# Editing a minibinder against an Actinomycetes cyclase family protein

The target is a cyclase family protein from Actinomycetes.

Target sequence: MDLIELSVEVTAGTPGPPSTSLTLELEEHHRGPGFWQVSTARVMPIHLGTHIDTPLHVYEDGGTTSDLALSDICGEAALFGLTHTNAGEPVTDEDLAKADPGLMAGQVAVLHTGWSDRMWGTFPDYYTTSPWLAESAAYWLASRRPRAVVFDFFEEECARNHDFTSEEFVVHRILLGSGVYLVEHATNLGALGGRRATVYPAFTRLGKLEGAPARLFAVTEDRR

Starting binder sequence: KISEEEKEALEEALKEMEENAEAYYDSDSDDSGSYFGSSDYRHFTKDVIEYLRRKLEELAAAA

Folding the sequences together gives this model.
Amino acid sequence: MDLIELSVEVTAGTPGPPSTSLTLELEEHHRGPGFWQVSTARVMPIHLGTHIDTPLHVYEDGGTTSDLALSDICGEAALFGLTHTNAGEPVTDEDLAKADPGLMAGQVAVLHTGWSDRMWGTFPDYYTTSPWLAESAAYWLASRRPRAVVFDFFEEECARNHDFTSEEFVVHRILLGSGVYLVEHATNLGALGGRRATVYPAFTRLGKLEGAPARLFAVTEDRR
Amino acid sequence: KISEEEKEALEEALKEMEENAEAYYDSDSDDSGSYFGSSDYRHFTKDVIEYLRRKLEELAAAA
């Protein structure tokens, strides 16, 4: 049994997406004469780095982090190889159909562009020049009924504009409105190639929220 | 571009979505136990069905 890390690292000063304009702020507290340290997160953006989204993100009466069981968002990975996608290009329903590994309902669709592998840590370009998910691709995914989608890129094109409207958040609205959870800003997704794996977006139990920070990892079935 | 296998997958997806939409409307339409919110869920299920029908029509026209 191998554990595969799929989360990005966040540190003090890591910026959130342009849509929130929030930055992680940490404070250390010390006592002497020896070493003793306790840290406080003064600003902890929920939608920063690897995290999950729930329907409350875009629907007033949507389910929250308190409503989400681990079995609702953890599952067998179906890996879509999308590494030919260039900066600023959409991932379309045709792209997904061509890359489809045989996605079955209830699996986790894992969309591997390699974007975060190359660009996480290069801000704002990680967000502003990312590939994005076309509306047609969001419908394609919803029609296949995965329990969740894992992205290693900034999938919502309109979130790059500071004056977007909630109706323009079409990727989030289609997927979350269709019962499909989102796991954003994953990394190292290529490590899942050629193996059966279960992905675990292990999220922090911050209740009644529209999302939570997650430590995303995979467990492979094949141990020799 | 789109193979016979993709056409069959779209047809199967459409059938499943239509069955899910029917079951959803035949049960308690105000399903407060749903973590997705019932009213908006109905709208997006309809939109997914429309998308699938459009893709199948496009395949038929291209043949």

All structures and binding effects described here are computed predictions, and none has been measured.

## A13L + Y35E

The first variant enlarges A13 in the binder's helix 1 and puts an acid in place of Y35 in helix 2. Neither old residue has assignable contacts, because the starting design cannot be placed reliably on the target. Predicted affinity decreases. The variant's placement is also uncertain, so there is no structural explanation to offer.

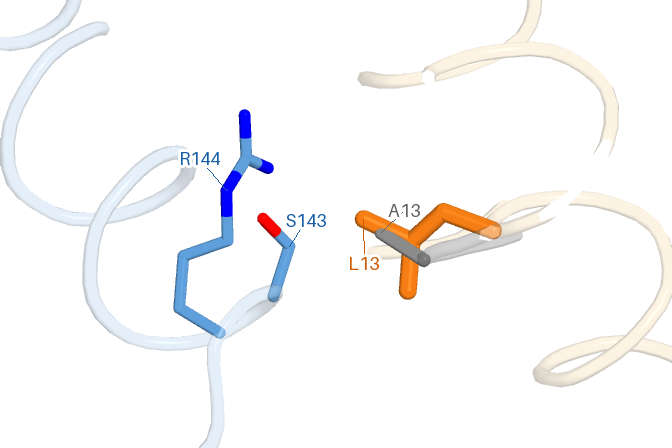
A13L near target S143 and R144, with the old side chain in gray, the new one in orange and target residues in blue. The close-ups each come from a single predicted structure, whose polar contacts are dashed; the discussion ignores those that don't recur across predictions.

## A13D + F36L

Back on the starting design, A13 takes a negative charge and F36 in helix 2 trades its ring for leucine. The calculation disfavors the pair. No dependable binding mode emerges to show which edit is responsible.

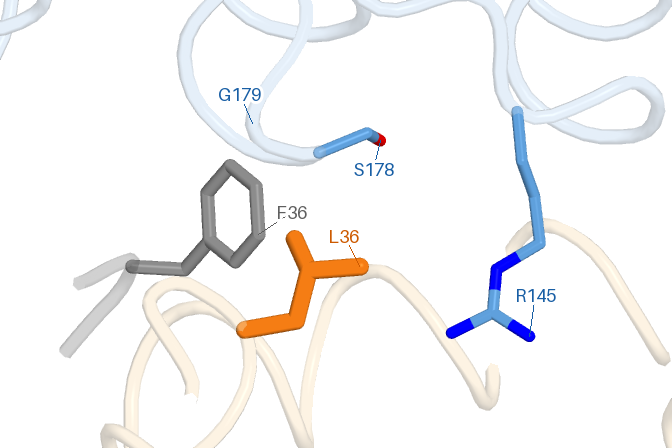
F36L with target R145, S178 and G179, the old binder superimposed on the new pose.

## D47E + V48D

These edits change neighbors in the binder's helix 3, both without known partners: D47 grows by a methylene and hydrophobic V48 becomes acidic. The predicted effect is negative. Adjacent acids might destabilize the helix, but the docking remains too uncertain to suggest a cause at the interface.

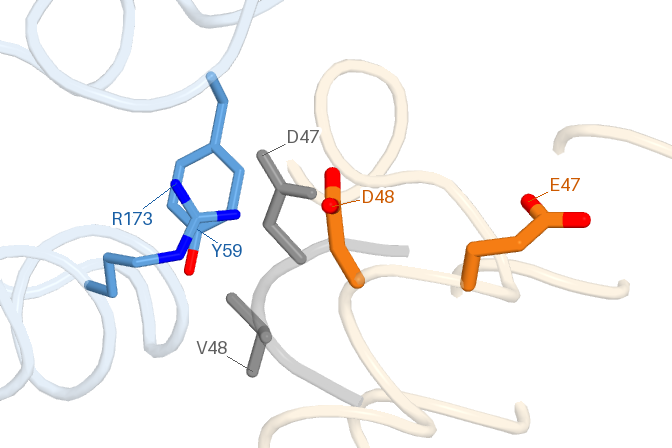
D47E and V48D with target Y59 and R173, the old binder overlaid on the new pose.

## F36V + K55H

Binder F36 shrinks to valine, and K55 in helix 3 becomes a shorter, mostly neutral histidine. Their original contacts are likewise unknown. By the model, this variant is less likely to bind than the start, and its position on the target stays unresolved.

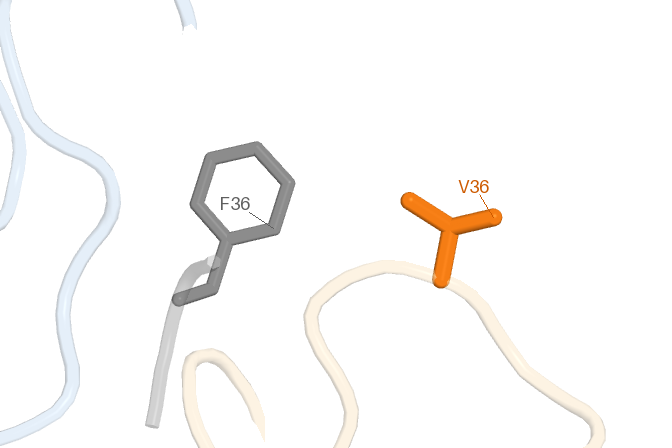
F36V, with the old binder superimposed on the new pose and no target residue near enough to draw.

## Y35E + Y51I

Two binder tyrosines with no established partners are replaced, Y35 by glutamate and Y51 in helix 3 by isoleucine. The result is inferior to the start by the score. Without a trustworthy complex, the loss cannot be traced to either ring.

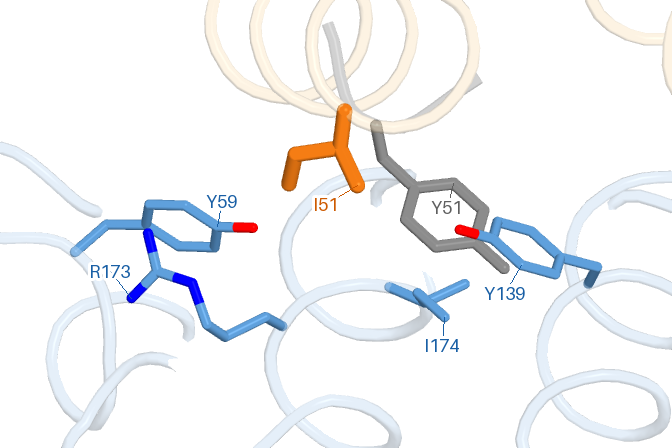
Y51I with target Y59, Y139, R173 and I174, the old binder overlaid on the new pose.

## E6K + V48A

This variant reverses the charge of binder E6 in helix 1 and trims V48, again with no defined contacts to start from. Predicted affinity decreases. The binding mode is still undetermined, and the starting sequence remains the best design so far.

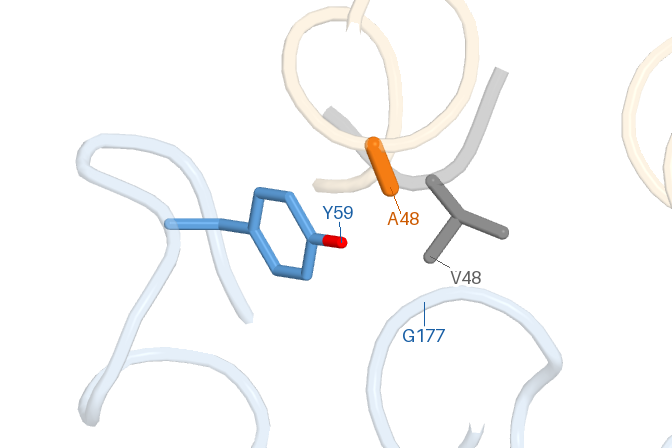
V48A with target Y59 and G177, the old binder superimposed on the new pose.

## A9K + M17Y

Both edits lie in the binder's helix 1, about two turns apart, at positions with no assignable partners. Small A9 becomes a long, positive lysine, and flexible M17 becomes aromatic. The calculation favors this variant, and both edits are carried forward.

The binder now settles into a well-defined position. Its K9 forms a salt bridge with target D100, while Y17 hydrogen-bonds to the backbone of target A142 and rests against S143 and R145. Tyrosine plausibly suits this spot at the end of a target helix, offering a flat ring for packing and a hydroxyl for the exposed backbone. The two edits may anchor helix 1 together, though their shares cannot be separated.

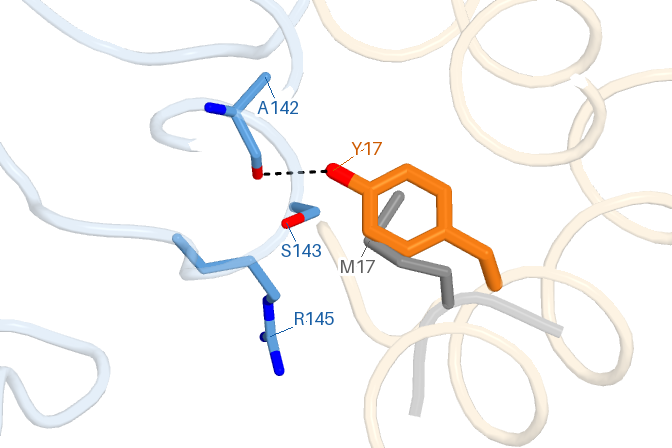
M17Y beside target A142, S143 and R145.

## S39K + V48A

In the best design so far, the binder's loop residue S39 makes no persistent contact, whereas V48 sits against target Y139 and S143. Changing them to lysine and alanine has a strongly negative predicted effect. The complex loses its definition. Alanine may be too small to fill valine's space against the target helix, although the added charge could also contribute.

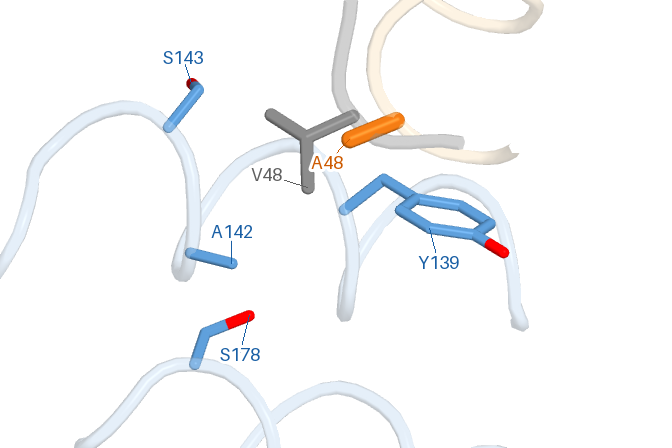
V48A among target Y139, A142, S143 and S178.

## E16H + V48F

Histidine replaces binder E16, a helix 1 residue salt-bridged to target R145, and phenylalanine replaces V48 against target Y139 and S143. Predicted affinity decreases sharply, and the binder can no longer be placed with confidence. Histidine lacks the charge that pairs with arginine, and the phenyl ring may crowd a site that fits valine. Either could account for the loss.

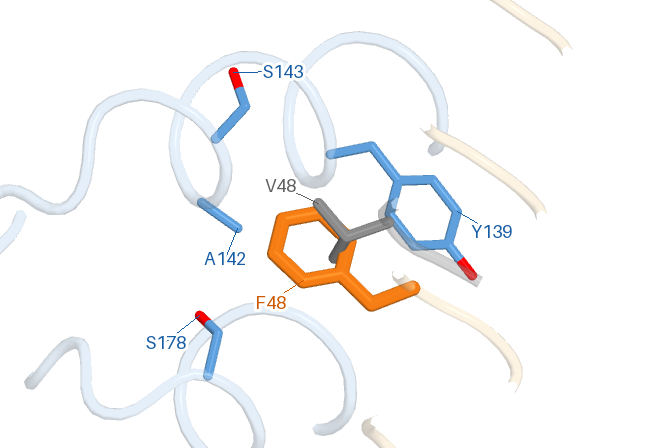
V48F among target Y139, A142, S143 and S178.

## L10I + F36E

Binder L10 in helix 1, which only grazes target R144, becomes isoleucine. F36, which leans on target R145, becomes glutamate. The predicted effect is about neutral, and neither edit is kept.

I10 remains at the fringe of target R144, and E36 finds no lasting partner despite its charge. Binder F44 also loses its contact with target Y59. This suggests that neither lost aromatic contact is essential.

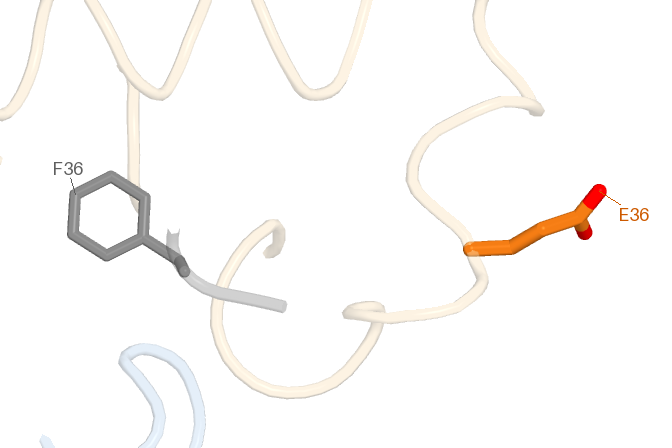
F36E, with the old binder overlaid on the new pose and no target residue within drawing range.

## E16D + Y51S

Binder E16, the partner of target R145, is shortened but keeps its charge. Serine replaces Y51, which hydrogen-bonds to target D93 and lies against D93, S136, Y139 and W140. By the model, the variant is far less likely to bind, and it has no reliable docking arrangement. Serine retains a hydroxyl but probably cannot match tyrosine's reach or packing surface. The shorter acid may also struggle to reach its arginine.

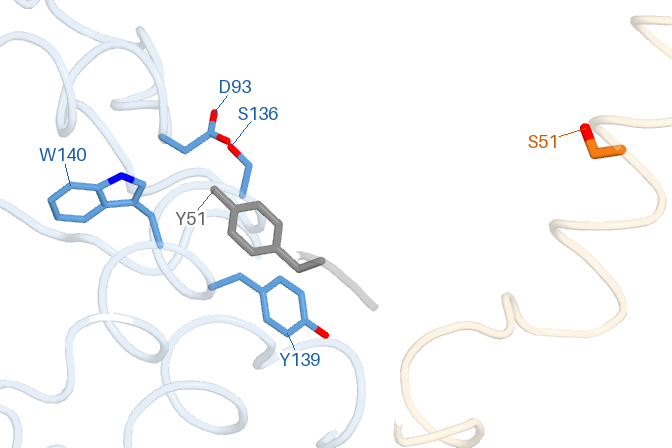
Y51S with target D93, S136, Y139 and W140, the variant superimposed on the earlier design's pose.

## L10F + F44M

Here the binder gains a ring at L10, which just brushes target R144. It gives one up at F44 in helix 3, which contacts target Y59, R173 and I174. Predicted affinity increases greatly, making this the best design so far.

F10 now packs against target W140. M44 fits against target Y139, I174 and G177, and its backbone hydrogen-bonds to that of G177. The larger side chain at position 10 likely reaches an aromatic surface that leucine and isoleucine miss, while flexible methionine may let the two backbones approach. Either edit, or both, could supply the gain.

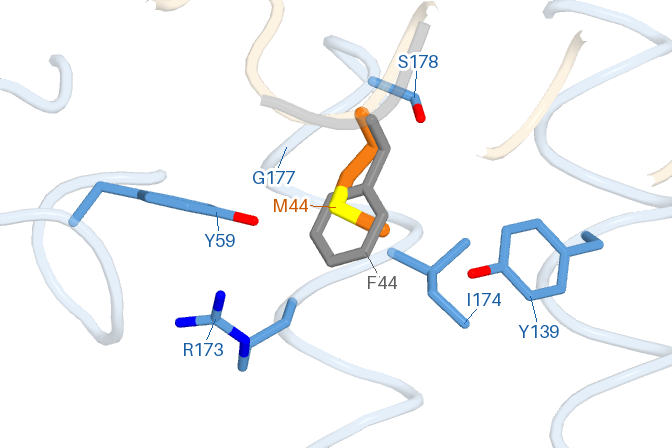
F44M with target Y59, Y139, R173, I174, G177 and S178.

## E16V + V48F

On this new background, valine removes the charge that pairs binder E16 with target R145, and V48 is again enlarged against target Y139 and S143. The calculation strongly disfavors the combination.

V16 has no stable contact. F48 does touch target Y139, A142 and S143, but the binder shifts: Y17 loses its packing with target S143 and R145, and H43 leaves target Y59. Like charges also meet, binder K9 with target R144 and binder D40 with target E167. The ring may wedge the surfaces out of register, with the missing salt bridge adding to the damage.

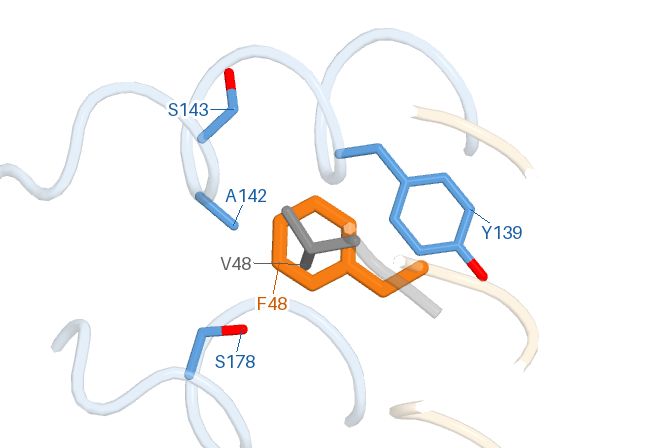
V48F beside target Y139, A142, S143 and S178.

## E5R + N20D

Two charges change in the binder's helix 1. E5, with no regular partner, becomes arginine, and N20, in marginal contact with target R145, becomes aspartate. This variant is superior by the score, and both edits are retained.

D20 forms a salt bridge with target R145, while R5 merely skims target A97. Nearby, binder K9 gives up its salt bridge with target D100 and lies along R144, and binder E6 moves against target A97, close to the like charge of D100. The new salt bridge is the most plausible benefit, since aspartate adds a complementary charge at nearly the same size, but no variant tests it alone.

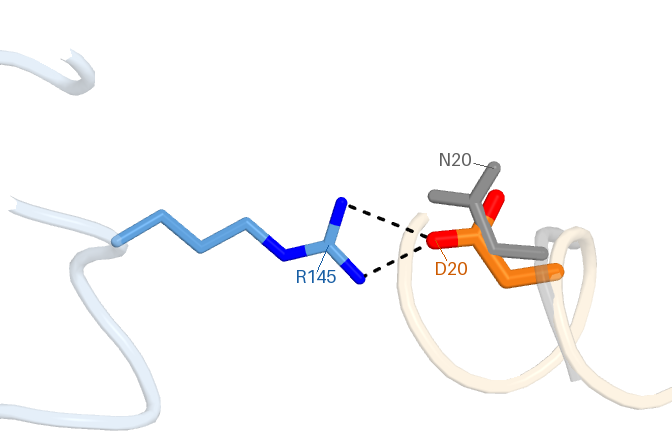
N20D next to target R145.

## Y41R + E57A

Arginine replaces the binder's loop residue Y41, which covers target S178 and G179. Alanine replaces E57, a helix 3 residue without sustained contact. Predicted affinity is essentially unchanged, so the edits are not adopted.

R41 still touches target S178 but sits near the positive R145, and A57 remains unengaged. Position 41 appears to tolerate another long side chain, even with an awkward charge.

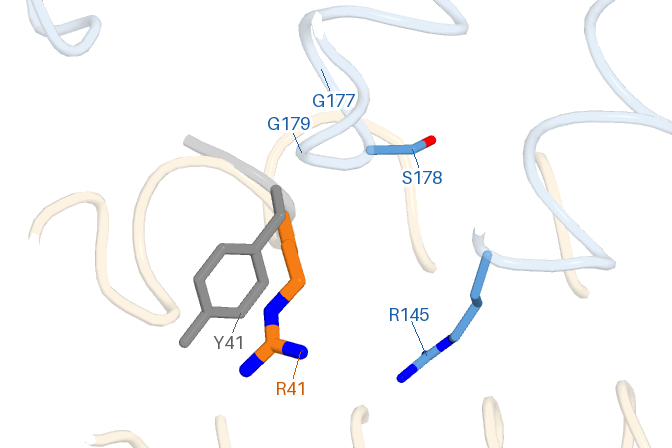
Y41R with target R145, G177, S178 and G179.

## Y41Q + Y51S

Binder Y41, over target S178 and G179, becomes glutamine. Y51, hydrogen-bonded to target D93 and nestled against Y139 and W140, becomes serine. The predicted effect is strongly negative, and the binder's placement turns uncertain. Since position 41 accepts arginine and Y51S also appears in an earlier large loss, the missing Y51 ring is the likelier cause, though glutamine may play a part.

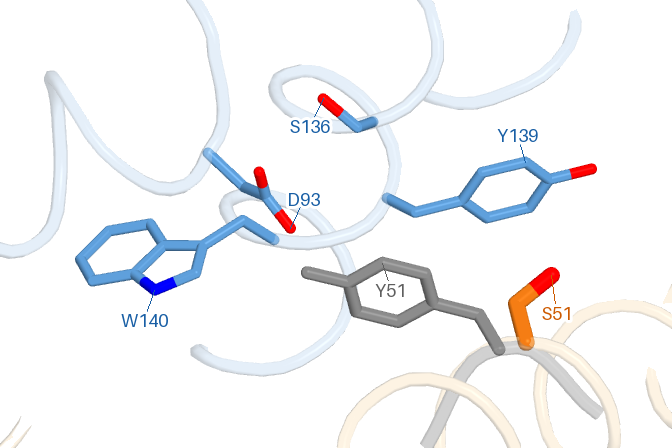
Y51S with target D93, S136, Y139 and W140, the variant overlaid on the earlier design's pose.

## E5R + A9K + L10F + M17Y + N20D + F44M

The best design overall combines A9K + M17Y, L10F + F44M and E5R + N20D. By the model, it is far more likely to bind than the start, and its interface is predicted with confidence.

Final binder sequence: KISEREKEKFEEALKEYEEDAEAYYDSDSDDSGSYFGSSDYRHMTKDVIEYLRRKLEELAAAA

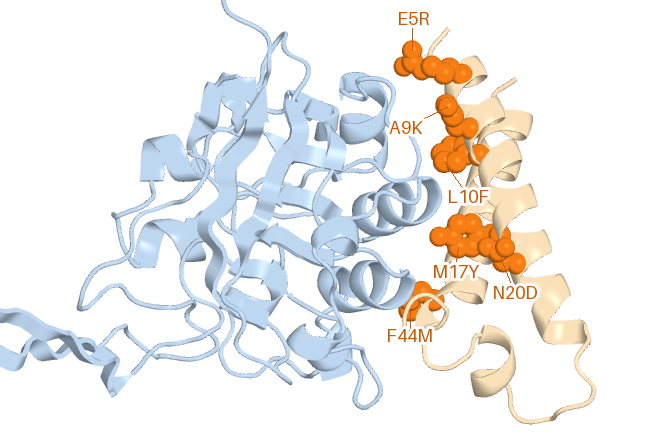
The whole final complex, with the target in pale blue, the binder in pale orange and side chains that differ from the start as orange spheres.

## What this target wants from a binder

The predictions favor a binder whose helices 1 and 3 both grip the target helix carrying Y139, W140 and S143. On helix 1, they favor aromatic side chains: F10 against target W140, and Y17 reaching the backbone of target A142. On helix 3, they favor flexible M44 beside target Y139, I174 and G177, compact V48 against Y139 and S143, and Y51 spanning Y139, W140 and D93. Because every edit comes in a pair, these individual preferences are inferences.

Complementary charges surround this core in the final model, with binder D20 paired to target R145, E6 to target R144 and K55 to target D93. Binder K9 contributes packing along target R144, while positions 36, 41 and 57 appear more forgiving.

The calculations disfavor the variants that shrink, enlarge or charge binder V48, or remove the ring of Y51. Replacing E16 also looks risky, although those edits always accompany a change at position 48 or 51. Predicted affinity is best served by preserving those two packing residues, with aromatic contacts beside them and an acid within reach of target R145.